# Side-chain changes in a minibinder for a lipocalin-domain protein

The target was a lipocalin/cytosolic fatty-acid binding domain-containing protein from Sordariomycetes.

Target sequence: MKFSQLLLGLGATAATHQAHADVAPALWDGKCFYPQADACFKLETYLGRWYQLAGTLAPFTAGCKCISARYDINDDGSLYVNNTCQRGDKQTFIEGNAVPADAAYGKVGVLRVKFPVQPSLPCDGPNYVVQKYTGDIAIVQSANFSNLFILSRKQHLEEKSLDAWIDHAVKLGTPRERIVKTDQSDCKNDF

Starting minibinder sequence: MTEEELIEELFEILKKYFTPKQLEKAREIVEKMGFDDLFGMLWFMSMFGYFNPDDFEEYDKKIQ

The predicted pose of the binder on its target:
């Protein structure tokens, strides 16, 4: 029995947040804050294509529409990641892989996503945490709550439904002003 | 700005994040696949927490 992970848990403190309903719990590992994953997440039901319907603003944001991700299992058991979007008339993609983060960060839905050429991550834990999972919708959050995606099996949702999922992401800890809807109109790729 | 000038400005910022060997690989991507492909890869990385947005604030204004 190994107790090294017990020491990682010793640095976990509740955020300094008061008992107000608008603050989600977070894990502190001495370096970064991490959201809690949805215990209902099941990797085998997550495979295939997901459309991004909303997400946080990030650098390099101009011109990318029709964002989607495809997940499959690699031969070595790691998760294959293919993210694609449309820039003008061109499809742009990146391939990467993900492995579970240390179990101290959660039993399921906590991943480290990596790319072939990448800088070091500033945080030791997961950069991909599934905060909410229904099987048809996933809300994915990074360390320090710095990046969020709302993913859907359907490319289009009714505006009321998407607005409700955005409201849910805000309740989970993402500032509303940082969330923008992803343009899924007039997409040129067929899946 | 020209595309070449935007590329060189981006690489100056990337020196903060990547080793010289990694920057050589990034330039190979531009040569073989084009700047749009590198730009898209960096954009996806930014979504996973690899970059501090503050370092790109002025650059992003120029590419709009």
């Amino acid at each position: 029995m190994k107790f090294s992970q017990l020491l990682l848990g010793l640095g976990a403190t509740a955020a300094t947040h008061q008992a107000h309903a608008d603050v989600a719990p977070a894990l502190w590992d001495g370096k970064c804050f991490y959201p809690q994953a949805d215990a209902c997440f099941k990797l085998e039901t997550y495979l295939g294509r997901w459309y991004q319907l909303a997400g946080t603003l990030a650098p390099f944001t101009a011109g990318c529409k029709c964002i989607s991700a495809r997940y499959d299992i690699n031969d070595d058991g790691s998760l294959y990641v293919n993210n694609t979007c449309q820039r003008g008339d061109k499809q742009t993609f990146i391939e990467g892989n993900a492995v579970p983060a240390d179990a101290a960060y959660g039993k399921v839905g906590v991943l480290r996503v990596k790319f072939p050429v990448q800088p070091s991550l500033p945080c030791d834990g997961p950069n991909y945490v599934v905060q909410k999972y229904t099987g048809d919708i996933a809300i994915v959050q990074s360390a320090n709550f710095s990046n969020l995606f709302i993913l859907s099996r359907k490319q289009h949702l009714e505006e009321k439904s998407l607005d409700a999922w955005i409201d849910h992401a805000v309740k989970l800890g993402t500032p509303r002003e940082r969330i923008v809807k992803t343009d899924q109109s007039d997409c040129k790729n067929d899946f | 700005m020209t595309e070449e000038e935007l590329i060189e400005e981006l690489f100056e910022i990337l020196k903060k994040y990547f080793t010289p060997k990694q920057l050589e690989k990034a330039r190979e991507i531009v040569e073989k696949m084009g700047f749009d492909d590198l730009f898209g890869m960096l954009w996806f990385m930014s979504m996973f927490g690899y970059f501090n947005p503050d370092d790109f604030e002025e650059y992003d204004k120029k590419i709009q």

All structures and binding effects described here were computed rather than measured, and only experiments could confirm them.

## 1. I to V at position 63

Changing I to V at position 63, in the binder's fourth helix, left predicted affinity about the same. Neither isoleucine nor the shorter valine kept a steady contact with the target, so trimming the side chain probably had little to disturb. Binder W43 gained a contact with target T61, but the starting design remained the running best.

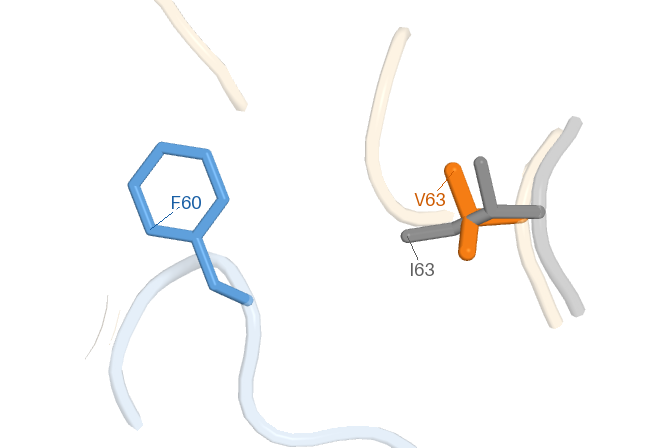
I to V at position 63 near target F60, with the old side chain in gray, the new one in orange and the target in blue. Throughout, dashed lines are the polar contacts of just the one model drawn; some don't hold up in repeat predictions, and the text doesn't count them.

## 2. F to I at position 18

The mutant with F to I at position 18 ranked worse and was set aside. From the loop after the binder's first helix, phenylalanine had rested against target V117, Q118 and P119. With isoleucine, the binder could not be placed reliably, so there were no new contacts to interpret. A broad ring may have covered this target loop better than a smaller, branched side chain could.

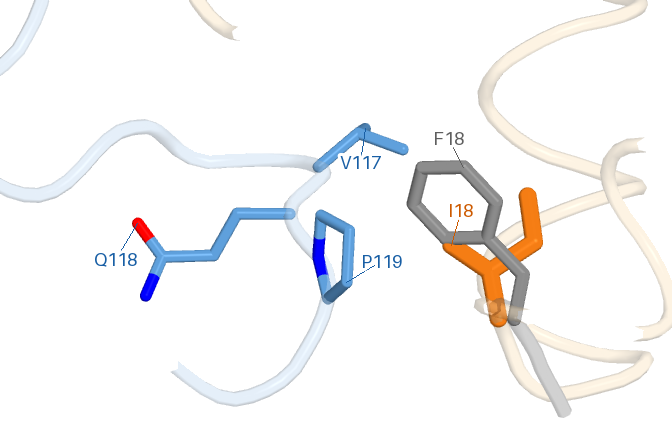
F to I at position 18, with target V117, Q118 and P119.

## 3. S to N at position 46

S to N at position 46, in the binder's third helix, made no appreciable difference to the ranking and was not kept. Asparagine retained serine's contacts with target P59 and F60, and its backbone formed a hydrogen bond to target N147. Meanwhile, binder F51 lost contact with target F60, and binder D60 lost its hydrogen bond to that residue's backbone. The gain and losses may have cancelled.

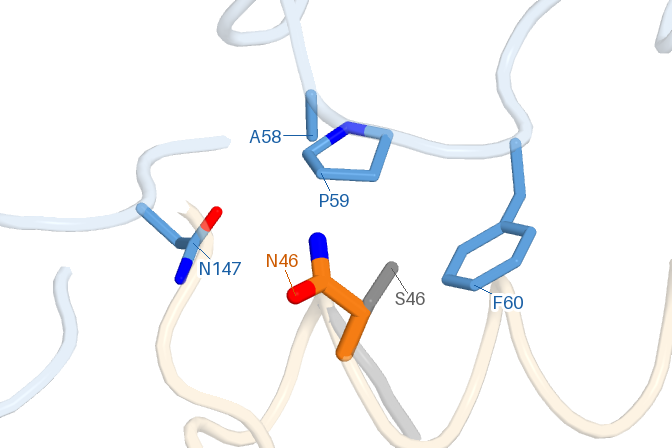
S to N at position 46, with target A58, P59, F60 and N147.

## 4. G to T at position 49

The modelled interface deteriorated with G to T at position 49, so glycine stayed. Sitting in the loop after the binder's third helix, it had only grazed target L121, P122 and N147, yet the mutant gave no trustworthy binding arrangement. Glycine fits tight spaces and allows backbone angles that threonine disfavors, and either property could have mattered here.

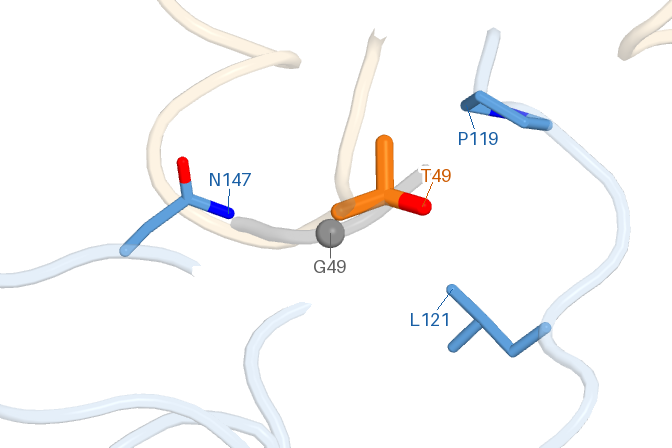
G to T at position 49, near target P119, L121 and N147.

## 5. Y to R at position 50

Predicted affinity decreased with Y to R at position 50, in the same binder loop, and the mutation was dropped. Tyrosine had lain against target F115 and the stretch from Q118 to L121, with hydrogen bonds to Q118 and the backbone of V113. The mutant bound in a different modelled arrangement, with arginine hydrogen-bonded to the backbone of target F93. A flexible, charged side chain apparently could not replace a ring that combined nonpolar surface with a polar tip.

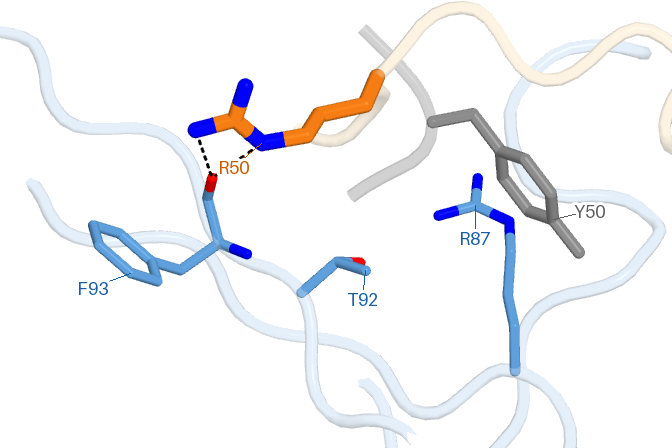
Y to R at position 50, with the old binder laid onto the new pose beside target R87, T92 and F93.

## 6. D to E at position 36

With D to E at position 36, in the third helix, the mutant ranked level with the running best and was not adopted. Aspartate had made glancing contact with target R87, K90 and T92, while glutamate brushed only R87 and T92. Binder W43 gained target T61 as a neighbor, and binder S46 lost target F60. Keeping the charge at a lightly engaged position plausibly changed little.

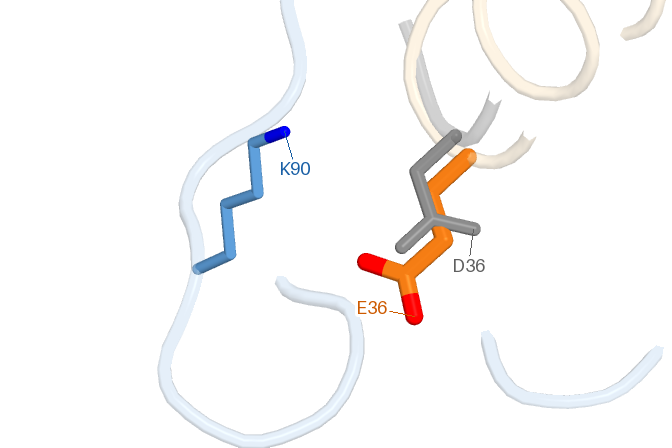
D to E at position 36, beside target K90.

## 7. F to L at position 39

F to L at position 39 made the modelled interaction stronger, and this mutant became the running best. In the third helix, phenylalanine had touched target F60 and R87, whereas leucine touched only F60. Elsewhere, binder W43 gained both contact and a hydrogen bond with target T61. Binder Y59 also reached target F60, while binder S46 and F51 lost touch with it.

The smaller hydrophobic side chain may have let its neighbors settle more favorably. The contacts of the mutated residue alone would not have suggested a gain.

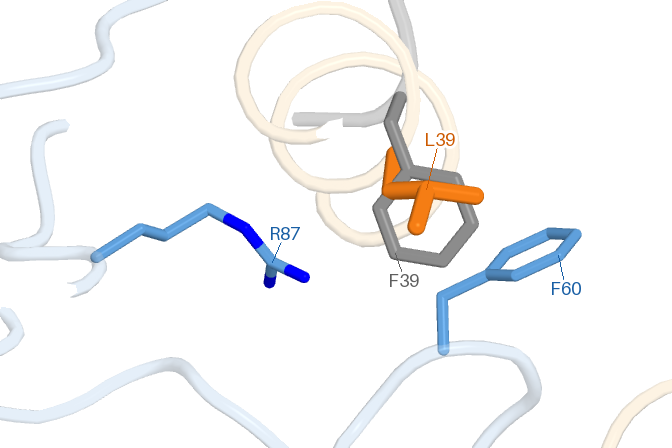
F to L at position 39, with target F60 and R87.

## 8. D to Q at position 37

Adding D to Q at position 37, also in the third helix, improved the modelled interface and gave a new running best. Aspartate had formed a salt bridge with target K90 and a hydrogen bond to T92. Glutamine instead lay along target T92 and F93 and hydrogen-bonded to the F93 backbone. Its longer reach and its amide, which can both donate and accept hydrogen bonds, probably suited this strand.

Target K90 found another salt-bridge partner in binder D36. Binder M33 gained contact with target F93 as binder F44 lost it, and binder L39 reached target R87. The benefit may therefore have been spread across the patch.

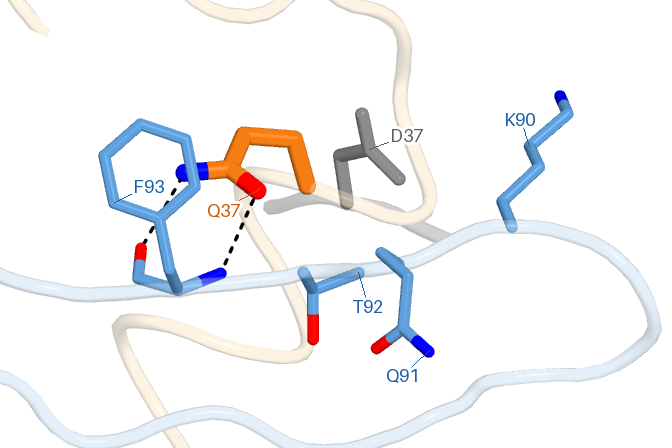
D to Q at position 37, with target K90, Q91, T92 and F93.

## 9. W to M at position 43

Predicted affinity increased with W to M at position 43, which joined L39 and Q37 in the running best. From the middle of the third helix, tryptophan had contacted target F60, T61, C64 and I67. Methionine kept these neighbors and added C85, although it gave up the hydrogen bond to T61.

Binder F44 gained contact with target I67, and binder D60 with target F60. Binder S46 lost a backbone hydrogen bond to target N147, and binder M47 lost target A58. A flexible, sulfur-containing chain may have fitted this largely nonpolar patch better than a bulky, rigid ring system.

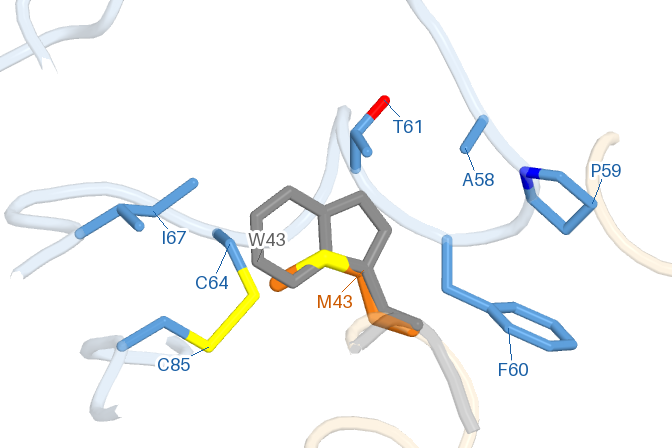
W to M at position 43, among target F60, T61, C64, I67 and C85.

## 10. F to M at position 48

The ranking hardly moved with F to M at position 48, at the end of the third helix, so phenylalanine was retained. Both residues contacted target V113, F115, Y128 and F149 and made a backbone hydrogen bond to N127. Binder Y50 also picked up target S120. Methionine seemed an adequate hydrophobic substitute in this aromatic-rich site, without offering an advantage.

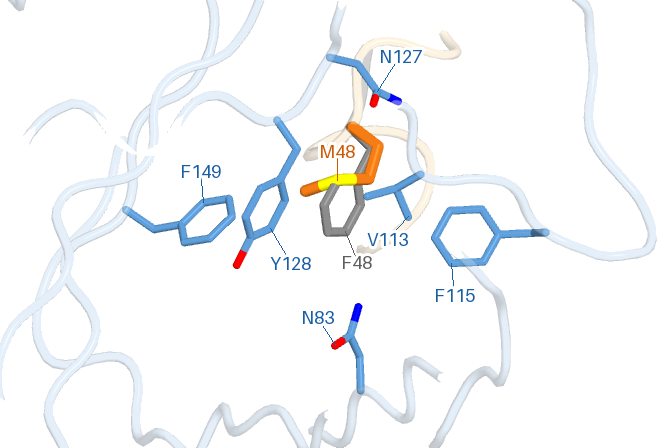
F to M at position 48, with target V113, F115, N127, Y128 and F149.

## 11. S to M at position 46

S to M at position 46 left the modelled interaction about as strong as before, and serine stayed. In the running best, serine touched target P59, and methionine extended the contact to F60. As with asparagine earlier, a larger side chain was accommodated, but the extra reach brought no evident benefit.

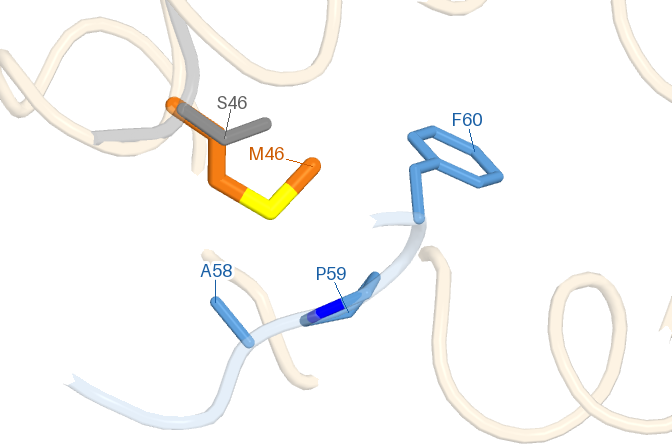
S to M at position 46, beside target A58, P59 and F60.

## 12. D to E at position 60

The mutant carrying D to E at position 60, in the fourth helix, ranked alongside the running best without replacing it. Glutamate reproduced aspartate's contacts with target P59 and F60, including the hydrogen bond to the F60 backbone. The same charge and the same partners were consistent with a neutral result.

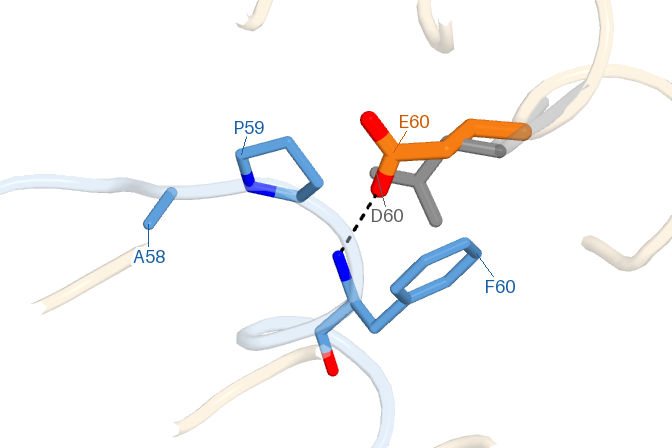
D to E at binder position 60, with target A58, P59 and F60.

## 13. Y to F at position 59

Predicted affinity held steady after Y to F at position 59, and the running best kept tyrosine. Either ring leaned from the fourth helix onto target F60, which suggested that the hydroxyl group contributed little. Unlike binder Y50, this tyrosine had made no hydrogen bond to the target.

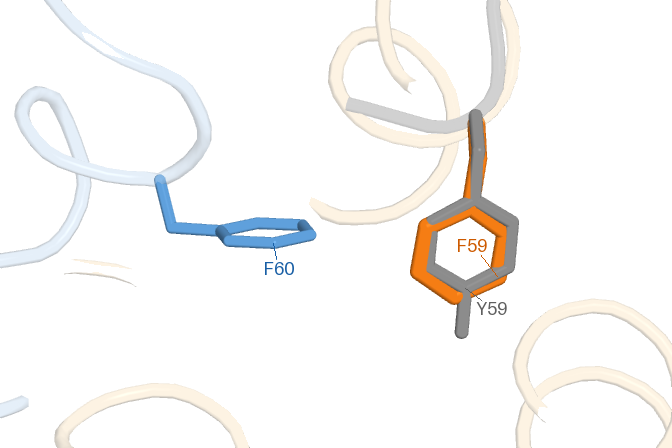
Y to F at position 59, next to target F60.

## 14. Q to N at position 64

Q to N at position 64, the binder's C-terminus, had no clear effect on the ranking and was not carried forward. Glutamine had rested on target A62, while the shorter asparagine only skimmed A62 and G63. Chain ends are often mobile, so this contact may have been worth little.

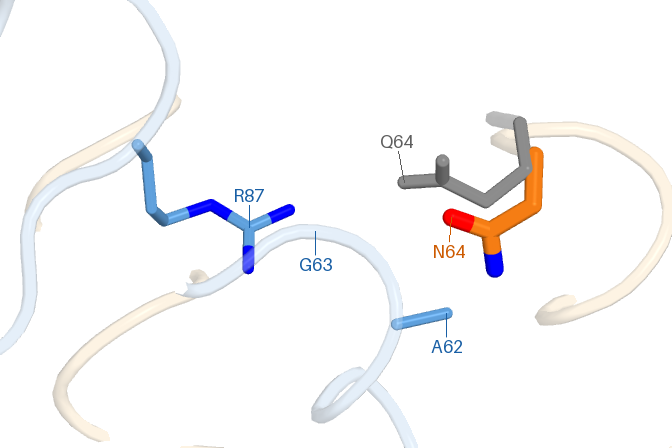
Q to N at position 64, with target A62, G63 and R87.

## 15. F to Y at position 48

The modelled interface neither improved nor deteriorated appreciably with F to Y at position 48, leaving the running best unchanged. Tyrosine preserved the contacts with target V113, F115, Y128 and F149 and the backbone hydrogen bond to N127. It also touched target N83 and hydrogen-bonded to it. A hydroxyl must shed water to enter an interface, a cost that may have offset the new bond.

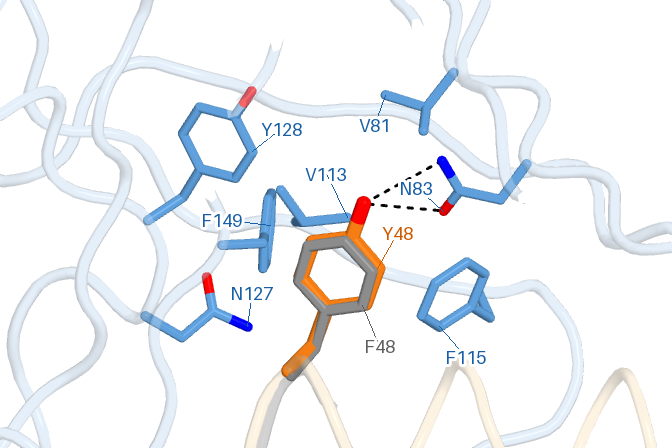
F to Y at position 48, with target N83, V113, F115, N127, Y128 and F149.

## 16. Q to V at position 64

With Q to V at position 64, predicted affinity was essentially unchanged, and glutamine remained. Valine lost the contact with target A62 and found no lasting partner. Together with the asparagine mutant, this suggested that the interface depended little on the terminal side chain.

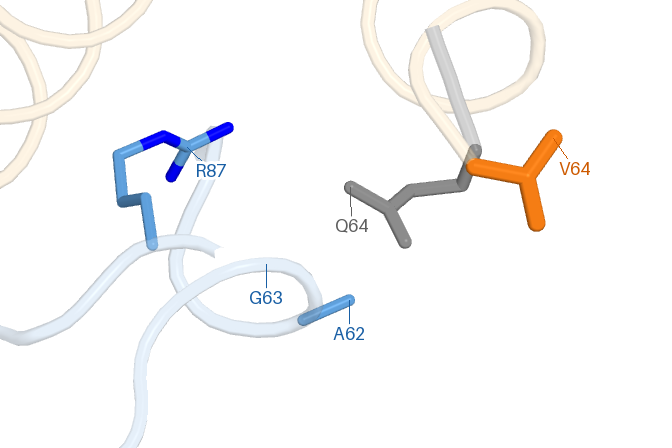
Q to V at position 64, with target A62, G63 and R87.

## 17. D to T at position 60

D to T at position 60 ranked about the same as the running best and was not kept. Threonine stayed against target P59 and F60 but lacked aspartate's hydrogen bond to the F60 backbone. Since aspartate, glutamate and threonine fared alike, neither that bond nor the negative charge appeared essential.

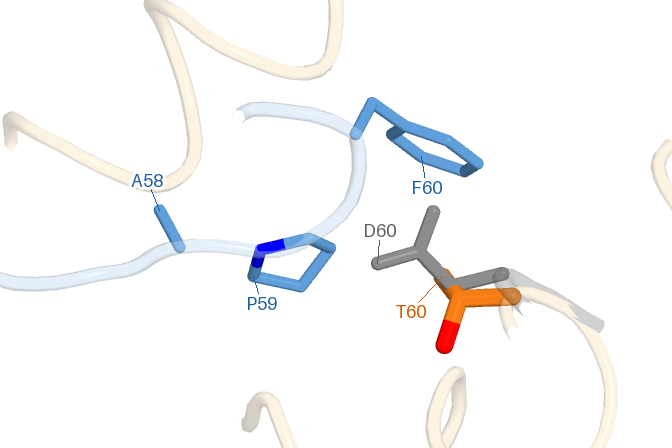
D to T at binder position 60, beside target A58, P59 and F60.

## The overall best design

The best design combined F to L at position 39, D to Q at position 37 and W to M at position 43, all in the third helix. It ranked far higher than the starting design, and its interface was predicted with confidence.

Final sequence: MTEEELIEELFEILKKYFTPKQLEKAREIVEKMGFDQLLGMLMFMSMFGYFNPDDFEEYDKKIQ

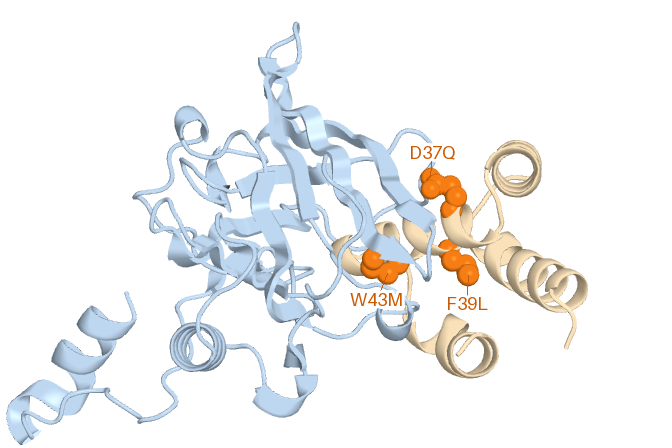
The whole final complex, with the target in pale blue, the binder in pale orange and the side chains that differ from the start as orange spheres.

## What this target wants from a binder

The predictions favored a largely hydrophobic third helix with moderately sized side chains near target F60: leucine at binder position 39 and methionine at 43, in preference to the larger aromatics. Binder M41, L42, F44, M45 and M47 completed this face, although they were never varied. Position 48 accepted phenylalanine, methionine or tyrosine against target V113, F115, Y128 and F149. Along the target strand at T92 and F93, glutamine was favored over aspartate at binder position 37, with binder D36 pairing with target R87 and K90.

Outside that helix, the predictions favored keeping aromatic binder residues F18 and Y50 against the target loop around P119, and glycine at position 49. The substitutions to avoid were isoleucine at 18, threonine at 49 and arginine at 50. Binder positions 46, 59, 60, 63 and 64 tolerated the mutations tried but gained nothing from them. Overall, the predictions seemed to favor well-fitted nonpolar side chains, and added bulk or an extra hydrogen bond did not in itself raise predicted affinity.